# Mutating a minibinder against a putative translation initiation factor

The binder covers a surface made of a loop rich in lysine and arginine, neighbouring strands, part of a helix and a short glycine-rich loop. This surface belongs to putative translation initiation factor 1 (eIF-1/SUI1) from Pseudomonadota.

Target sequence: MCKQAAAPSGDGVARVRRETKGRKGKGVTTIAGLALEPLALAQLGKALKAQCGSGGTVKDGVIEIQGDHVEKVMTHLKQQGFSVKKSGG

Starting binder, 74 residues: SPPKGAPVSKATVAAVRKISAKIGVDPDDVNPNIKTREQLEDAFDWTEDMMEDEGKSPAAIKKAEALLKKYVGQ

The predicted pose of the binder on its target:
């Protein structure tokens, strides 16, 4: 019986998720699972901040954008050619 | 409820970016196109959240709040 213990596409599948963060309840949109070099990831984060009109940071391979921008982020990433999954909270 | 859509000056935005750098927050993490008071306030909230995530002391965060609030509360 074949087991699916190792998915071949773990790298490069973007997981987009809304998370509650901070006392203000504004939340963040996180993008994880991208297999980009640091410069490319930083450039993508910058583009997303500008497109969403929000602040954000990139650390440990994860992009965080202030606010709830899941749909806009997913659209942008799909246009860039990424495989994208939406995670619920 | 009154909106916070009033415009903010470029000088105020530039000052906020410099203050963020002094506090140890990367100014590139701040909204690159702050145009309104609401966006400015959101940027302050973000800055505070980042300081907490990095483990900055409560005293350092309080000082940063006081400094940033001068530009928002006026």
């Amino acid at each position: 019986m074949c087991k699916q213990a190792a998915a071949p596409s773990g790298d490069g599948v973007a997981r987009v998720r809304r998370e509650t963060k901070g006392r203000k309840g504004k939340g963040v949109t996180t993008i994880a699972g991208l297999a980009l070099e640091p410069l490319a990831l930083a450039q993508l984060g910058k583009a997303l901040k500008a497109q969403c009109g929000s602040g954000g940071t990139v650390k440990d391979g994860v992009i965080e954008i202030q606010g709830d921008h899941v749909e806009k982020v997913m659209t942008h990433l799909k246009q860039q050619g990424f495989s994208v999954k939406k995670s619920g909270g | 409820s009154p909106p916070k859509g009033a415009p903010v000056s470029k000088a105020t935005v530039a000052a906020v970016r410099k203050i963020s750098a002094k506090i140890g927050v990367d100014p590139d993490d701040v909204n690159p196109n702050i145009k309104t008071r609401e966006q400015l306030e959101d940027a302050f909230d973000w800055t505070e959240d980042m300081m907490e995530d990095e483990g900055k002391s409560p005293a350092a965060i309080k000082k940063a709040e006081a400094l940033l609030k001068k530009y928002v509360g006026q």

Nothing here is measured in the laboratory: all structures and effects on binding are a model's predictions.

Initially, a binder loop carrying Asp28, Asp29, Asn31 and Pro32 meets the target between Lys49 and Thr57. The binder's second helix offers Trp46 and several aspartates. Each mutant is made from the current lead, the best design so far, beginning with the starting binder.

## Mutant 1

What does alanine in place of Asn31 do?

Prediction: It is expected to reduce affinity. In the binder's loop, Asn31 hydrogen-bonds to the backbone of target Gly53 and rests against Ser54. The mutant cannot be placed reliably, perhaps because alanine lacks the amide for that bond.

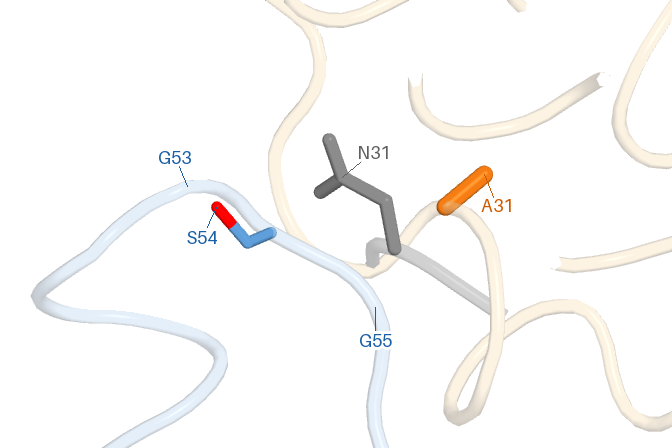
Alanine in place of Asn31 near target Gly53 and Ser54, with the old side chain gray, the new one orange and target residues blue. Only one of the repeated predictions is pictured each time, with dashes for its possible hydrogen bonds; the text goes by what most predictions agree on, which may be fewer bonds.

## Mutant 2

How does tyrosine in place of Asp49 fare?

Prediction: It is superior by the score and becomes the current lead. From the second helix, aspartate only grazes target Gly22, whereas tyrosine lies against Gly22 and Arg23. A broad ring probably covers this loop better. Elsewhere, hydrogen bonds form to the backbone of target Gly53 and Gly55, while binder Asp53 loses its salt bridge to target Lys21.

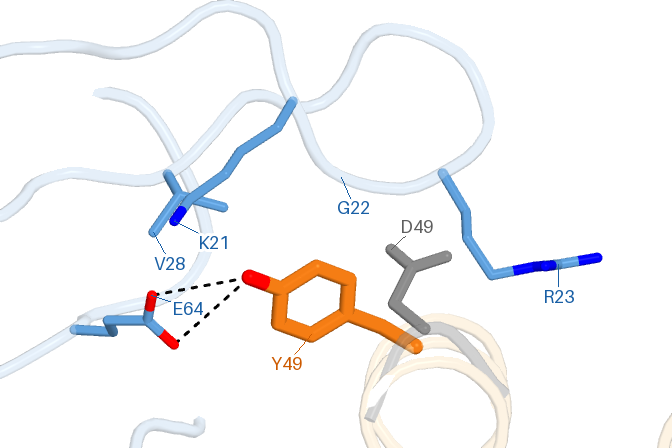
Tyrosine in place of Asp49, with target Gly22 and Arg23.

## Mutant 3

What follows from lysine in place of Gln39, tyrosine in place of Asp42, phenylalanine in place of Tyr49 and histidine in place of Asp53?

Prediction: Together they are expected to reduce affinity greatly. The replaced second-helix residues contact target Gly53, Lys26, Arg23 and Lys59, among others. No dependable bound structure emerges, and the blame cannot be assigned to one mutation.

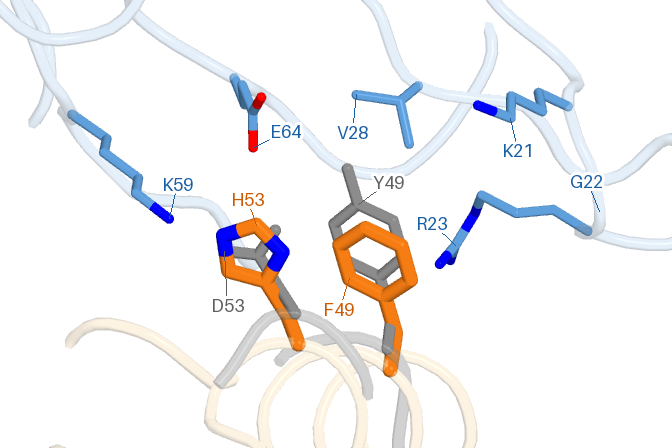
Phenylalanine in place of Tyr49 and histidine in place of Asp53, with target Gly22, Arg23 and Lys59.

## Mutant 4

Does glutamine in place of Asp53 matter?

Prediction: The score is about level, so the lead stays. Asp53, on the second helix, forms a salt bridge with target Lys59, while glutamine finds no lasting partner. That bridge appears dispensable.

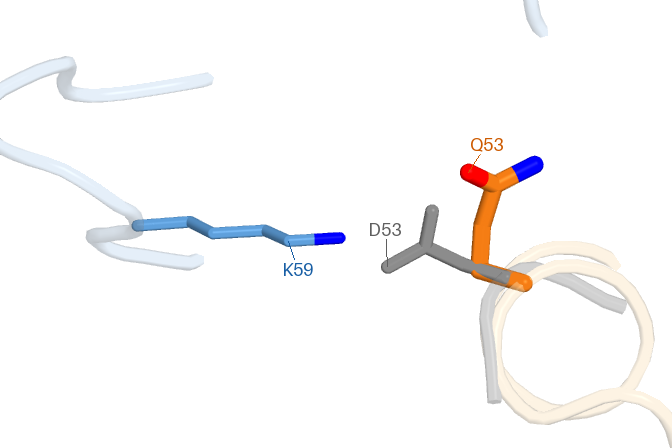
Glutamine in place of Asp53, with target Lys59.

## Mutant 5

What about aspartate in place of Glu48?

Prediction: Expected affinity hardly moves, and the mutation is not kept. Glu48 reaches from the second helix to touch target Arg23 and form a salt bridge. The shorter aspartate does neither, suggesting that this pairing adds little.

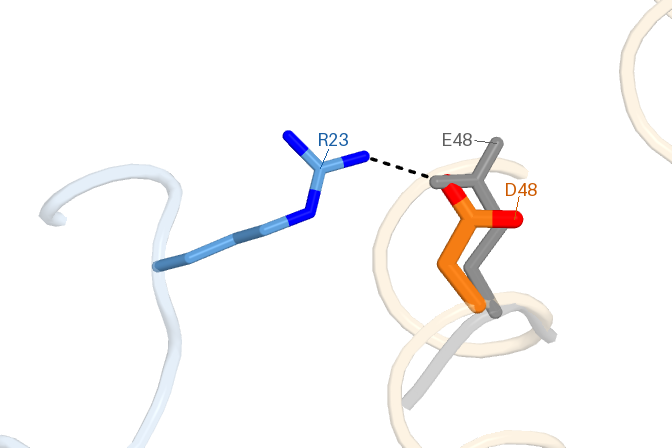
Aspartate in place of Glu48, with target Arg23.

## Mutant 6

What is the effect of leucine in place of Asp42?

Prediction: The mutant is inferior by the score. This second-helix position keeps its backbone hydrogen bond to target Gln66 but loses its salt bridge to Lys26. The missing charge is a likely cause, although neighbouring binder residues also lose some packing.

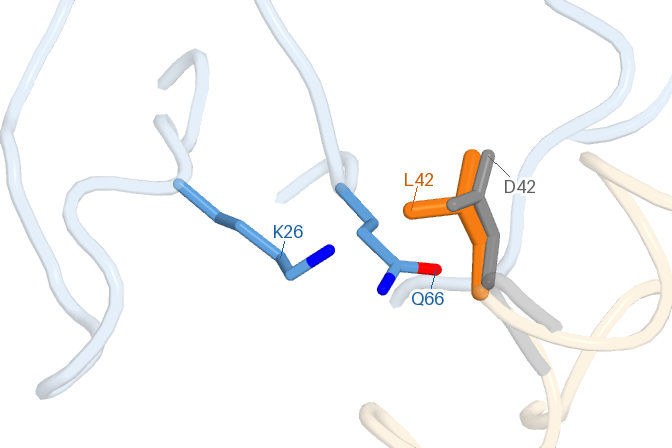
Leucine in place of Asp42, with target Lys26 and Gln66.

## Mutant 7

How does phenylalanine in place of Tyr49 compare?

Prediction: The two score about equally, and tyrosine stays. Phenylalanine still covers target Gly22 and Arg23 and also touches Lys21, so the ring seems to matter more than the hydroxyl.

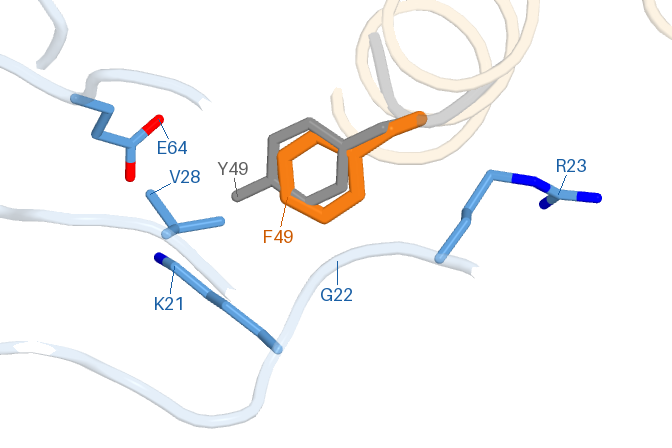
Phenylalanine in place of Tyr49, with target Lys21, Gly22 and Arg23.

## Mutant 8

What comes of aspartate in place of Gly5, alanine in place of Ser20, isoleucine in place of Thr47 and leucine in place of Glu48?

Prediction: The combination is expected to enhance affinity greatly, and all four mutations enter the current lead. Only position 48 contacts the target steadily, with leucine lying against Arg23 without glutamate's salt bridge. Elsewhere, binder Pro32, Asp45 and Tyr49 gain packing while some polar contacts disappear.

Alanine may stabilize the first helix and isoleucine may improve internal packing of the second, while Asp5, in a loop, has no evident role. No single mutation can be credited.

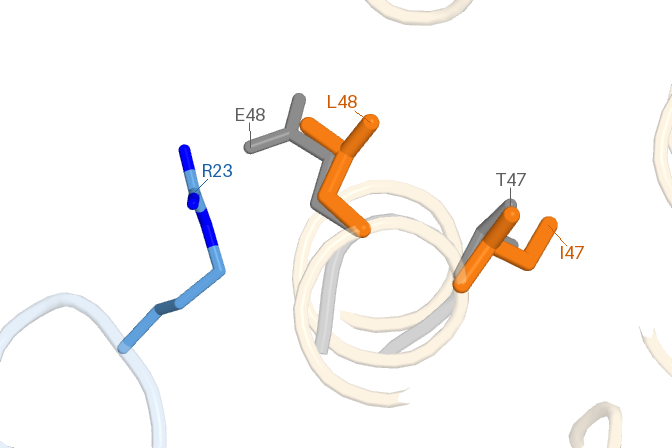
Leucine in place of Glu48 and isoleucine in place of Thr47, with target Arg23.

## Mutant 9

What does lysine in place of Phe44 do?

Prediction: Superior by the score, this mutant becomes the current lead. Phe44, on the second helix, has no persistent target contact, and lysine sits near target Lys24, where like charges should repel. These local contacts do not explain the gain. A new salt bridge from binder Glu65 to target Arg23 may contribute.

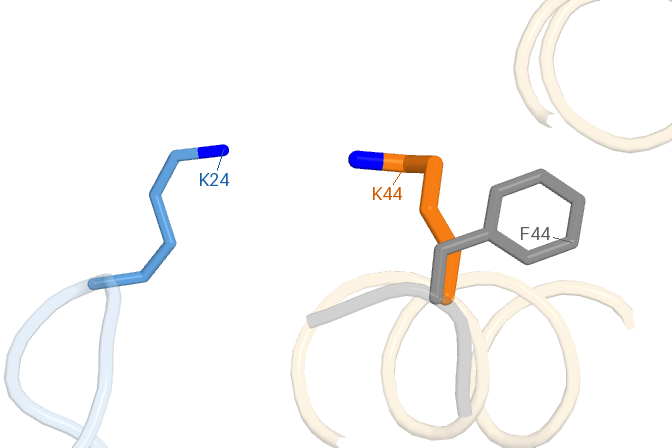
Lysine in place of Phe44, with target Lys24.

## Mutant 10

How does asparagine in place of Trp46 fare?

Prediction: It is expected to reduce affinity sharply. Tryptophan extends from the second helix across target Gly55, Gly56 and Gln66, whereas asparagine reaches only Gln66. Glycines leave the backbone exposed to a large flat ring, and a small polar side chain probably cannot replace that cover.

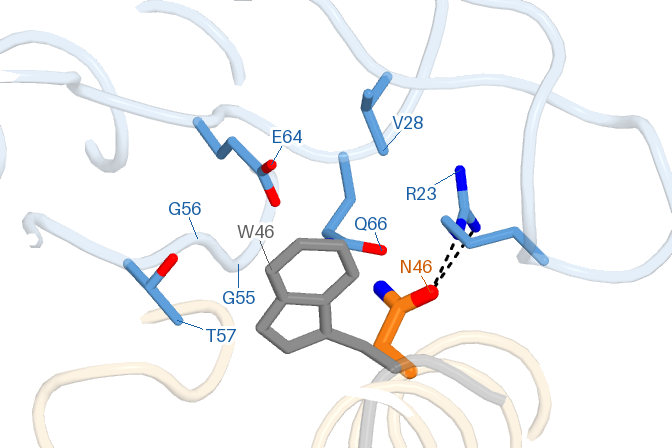
Asparagine in place of Trp46, with target Gly55, Gly56 and Gln66.

## Mutant 11

What happens with valine in place of each of Asn31, Asp45 and Leu48, plus proline in place of Asp53?

Prediction: By the score, the result is far inferior. The original residues contact target Gly53, Ser54, Arg23, Lys24 and Lys59, but the mutant has no trustworthy placement. Lost polar contacts could be responsible, as could weakening of the second helix by valine and proline. These effects cannot be separated.

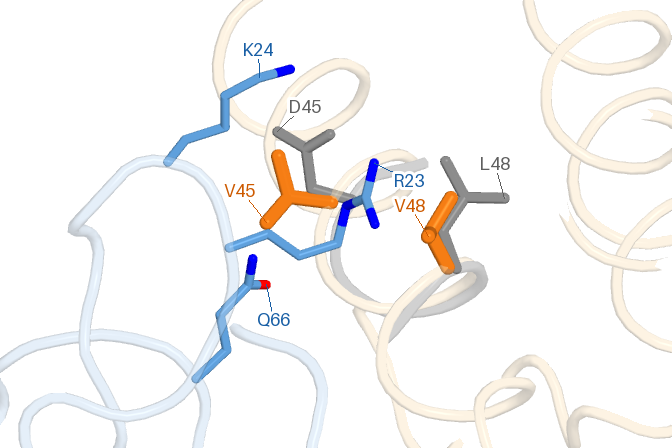
Valine in place of Asp45 and Leu48, laid onto the current lead's pose, with target Arg23 and Lys24.

## Mutant 12

What about histidine in place of Asp42?

Prediction: This mutation is expected to reduce affinity. Histidine retains the backbone hydrogen bond to target Gln66 and touches Lys26, but forms no salt bridge. As with leucine, the loss points to a need for negative charge here.

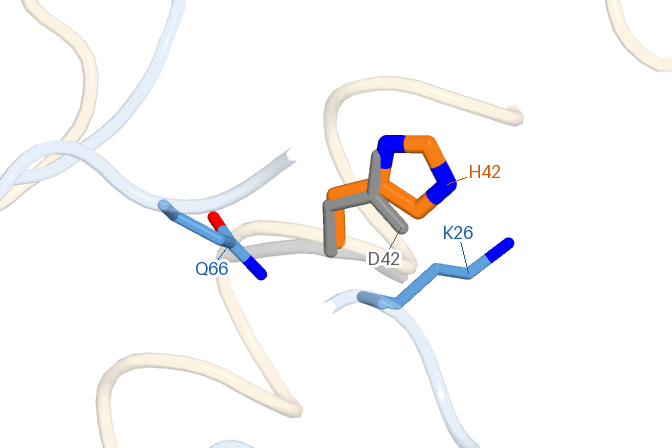
Histidine in place of Asp42, with target Lys26 and Gln66.

## Mutant 13

Does aspartate in place of Glu65 make a difference?

Prediction: Expected affinity is essentially unchanged, and the lead stays. Shortening this third-helix side chain removes its salt bridge to target Arg23. That casts doubt on the bridge as the explanation for mutant 9.

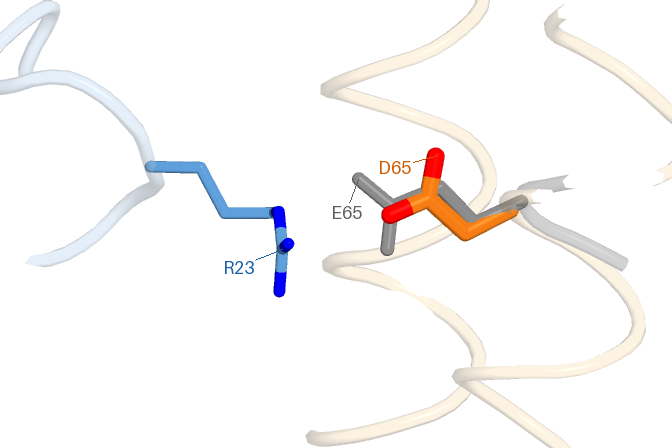
Aspartate in place of Glu65, with target Arg23.

## Mutant 14

How does phenylalanine in place of Tyr49 fare in the current lead?

Prediction: It again scores about the same and is not adopted. The ring keeps its contacts with target Gly22 and Arg23 and adds Lys21 and Val28, with no evident benefit.

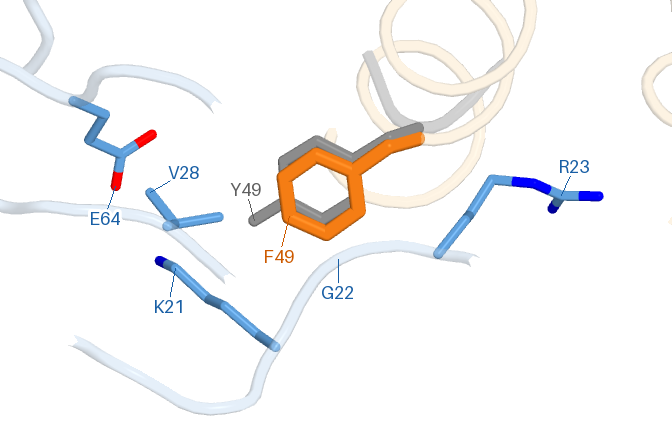
Phenylalanine in place of Tyr49, with target Lys21, Gly22, Arg23 and Val28.

## Mutant 15

What does serine in place of Tyr49 do?

Prediction: Serine is inferior by the score. It only brushes target Arg23 and Lys24, where tyrosine covers Gly22 and Arg23. Binder Asp45 and Glu52 also lose their salt bridges to this loop. With the aspartate and phenylalanine results, this suggests a preference for an aromatic ring.

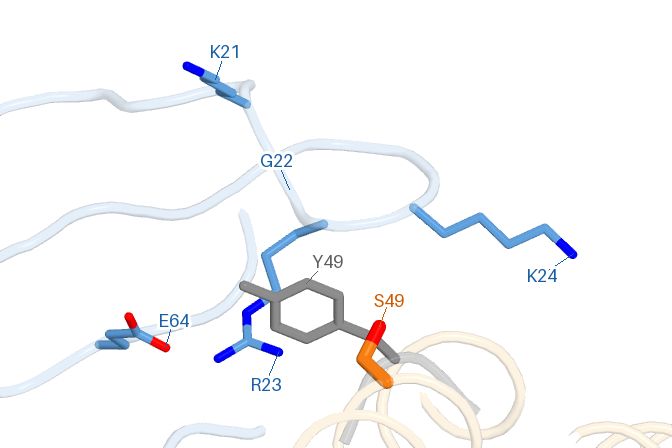
Serine in place of Tyr49, with target Gly22, Arg23 and Lys24.

## Mutant 16

What results from leucine in place of Glu38, aspartate in place of Lys44, and phenylalanine in place of both Tyr49 and Glu52?

Prediction: These second-helix mutations are expected to reduce affinity greatly. Salt bridges from Glu38 to target Lys26 and from Glu52 to target Arg23 vanish, and Asp44 finds no stable partner. Phe49 touches target Lys21 and Gly22 but leaves Arg23. Since Phe49 alone is tolerated, the other mutations or their combination probably cause the loss.

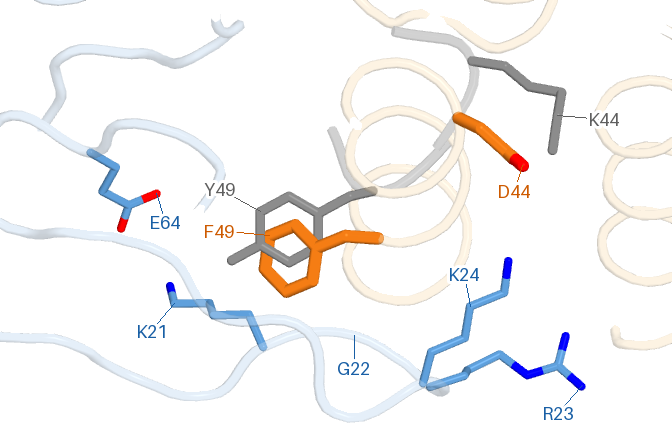
Phenylalanine in place of Tyr49 and aspartate in place of Lys44, with target Lys21, Gly22, Arg23 and Lys24.

## Mutant 17

How does arginine in place of Ala43 compare?

Prediction: It is far inferior by the score. Ala43, on the second helix, makes only glancing contact with target Gln66, and with arginine the binding arrangement becomes uncertain. A long, positive side chain may crowd the interface or be repelled by this basic surface.

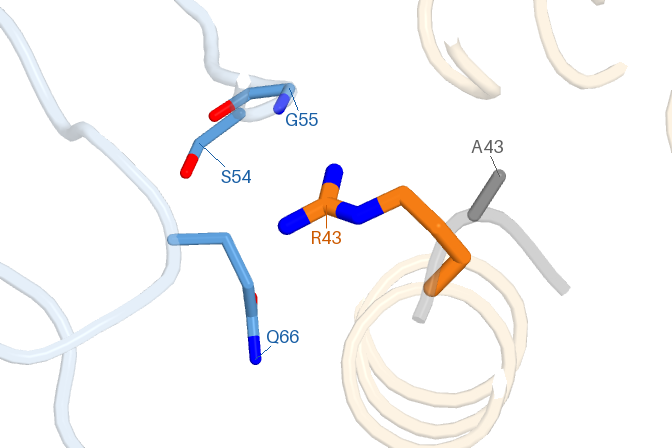
Arginine in place of Ala43, with target Ser54, Gly55 and Gln66.

## What this target wants from a binder

The best design is mutant 9, far superior to the start by the score and with a confidently predicted interface. It carries Asp5, Ala20, Lys44, Ile47, Leu48 and Tyr49.

Final sequence: SPPKDAPVSKATVAAVRKIAAKIGVDPDDVNPNIKTREQLEDAKDWILYMMEDEGKSPAAIKKAEALLKKYVGQ

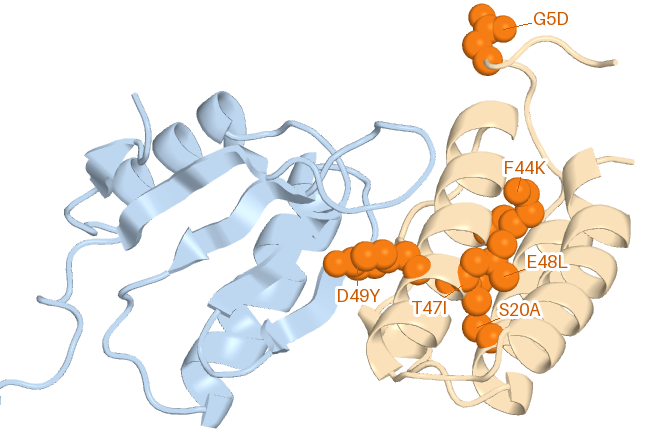
The final complex, with the target pale blue, the binder pale orange and side chains that differ from the start as orange spheres.

The predictions favor aromatic rings over the target's glycines: binder Trp46 on Gly55 and Gly56, and tyrosine or phenylalanine at binder position 49 on Gly22 and Arg23. They also favor Asp42 opposite target Lys26, and Asn31 bonded to the backbone of target Gly53.

Binder Glu38, Asp45 and Glu52 complement the target's basic loop, and Leu48 lies along target Arg23, although support for these residues comes only from combined mutations. Lys44 is preferred to phenylalanine for unclear reasons. The salt bridges from binder Asp53 and Glu65 appear optional.

The predictions argue against small polar residues at binder positions 46 and 49, alanine at 31, loss of negative charge at 42, and a bulky, positive arginine at 43.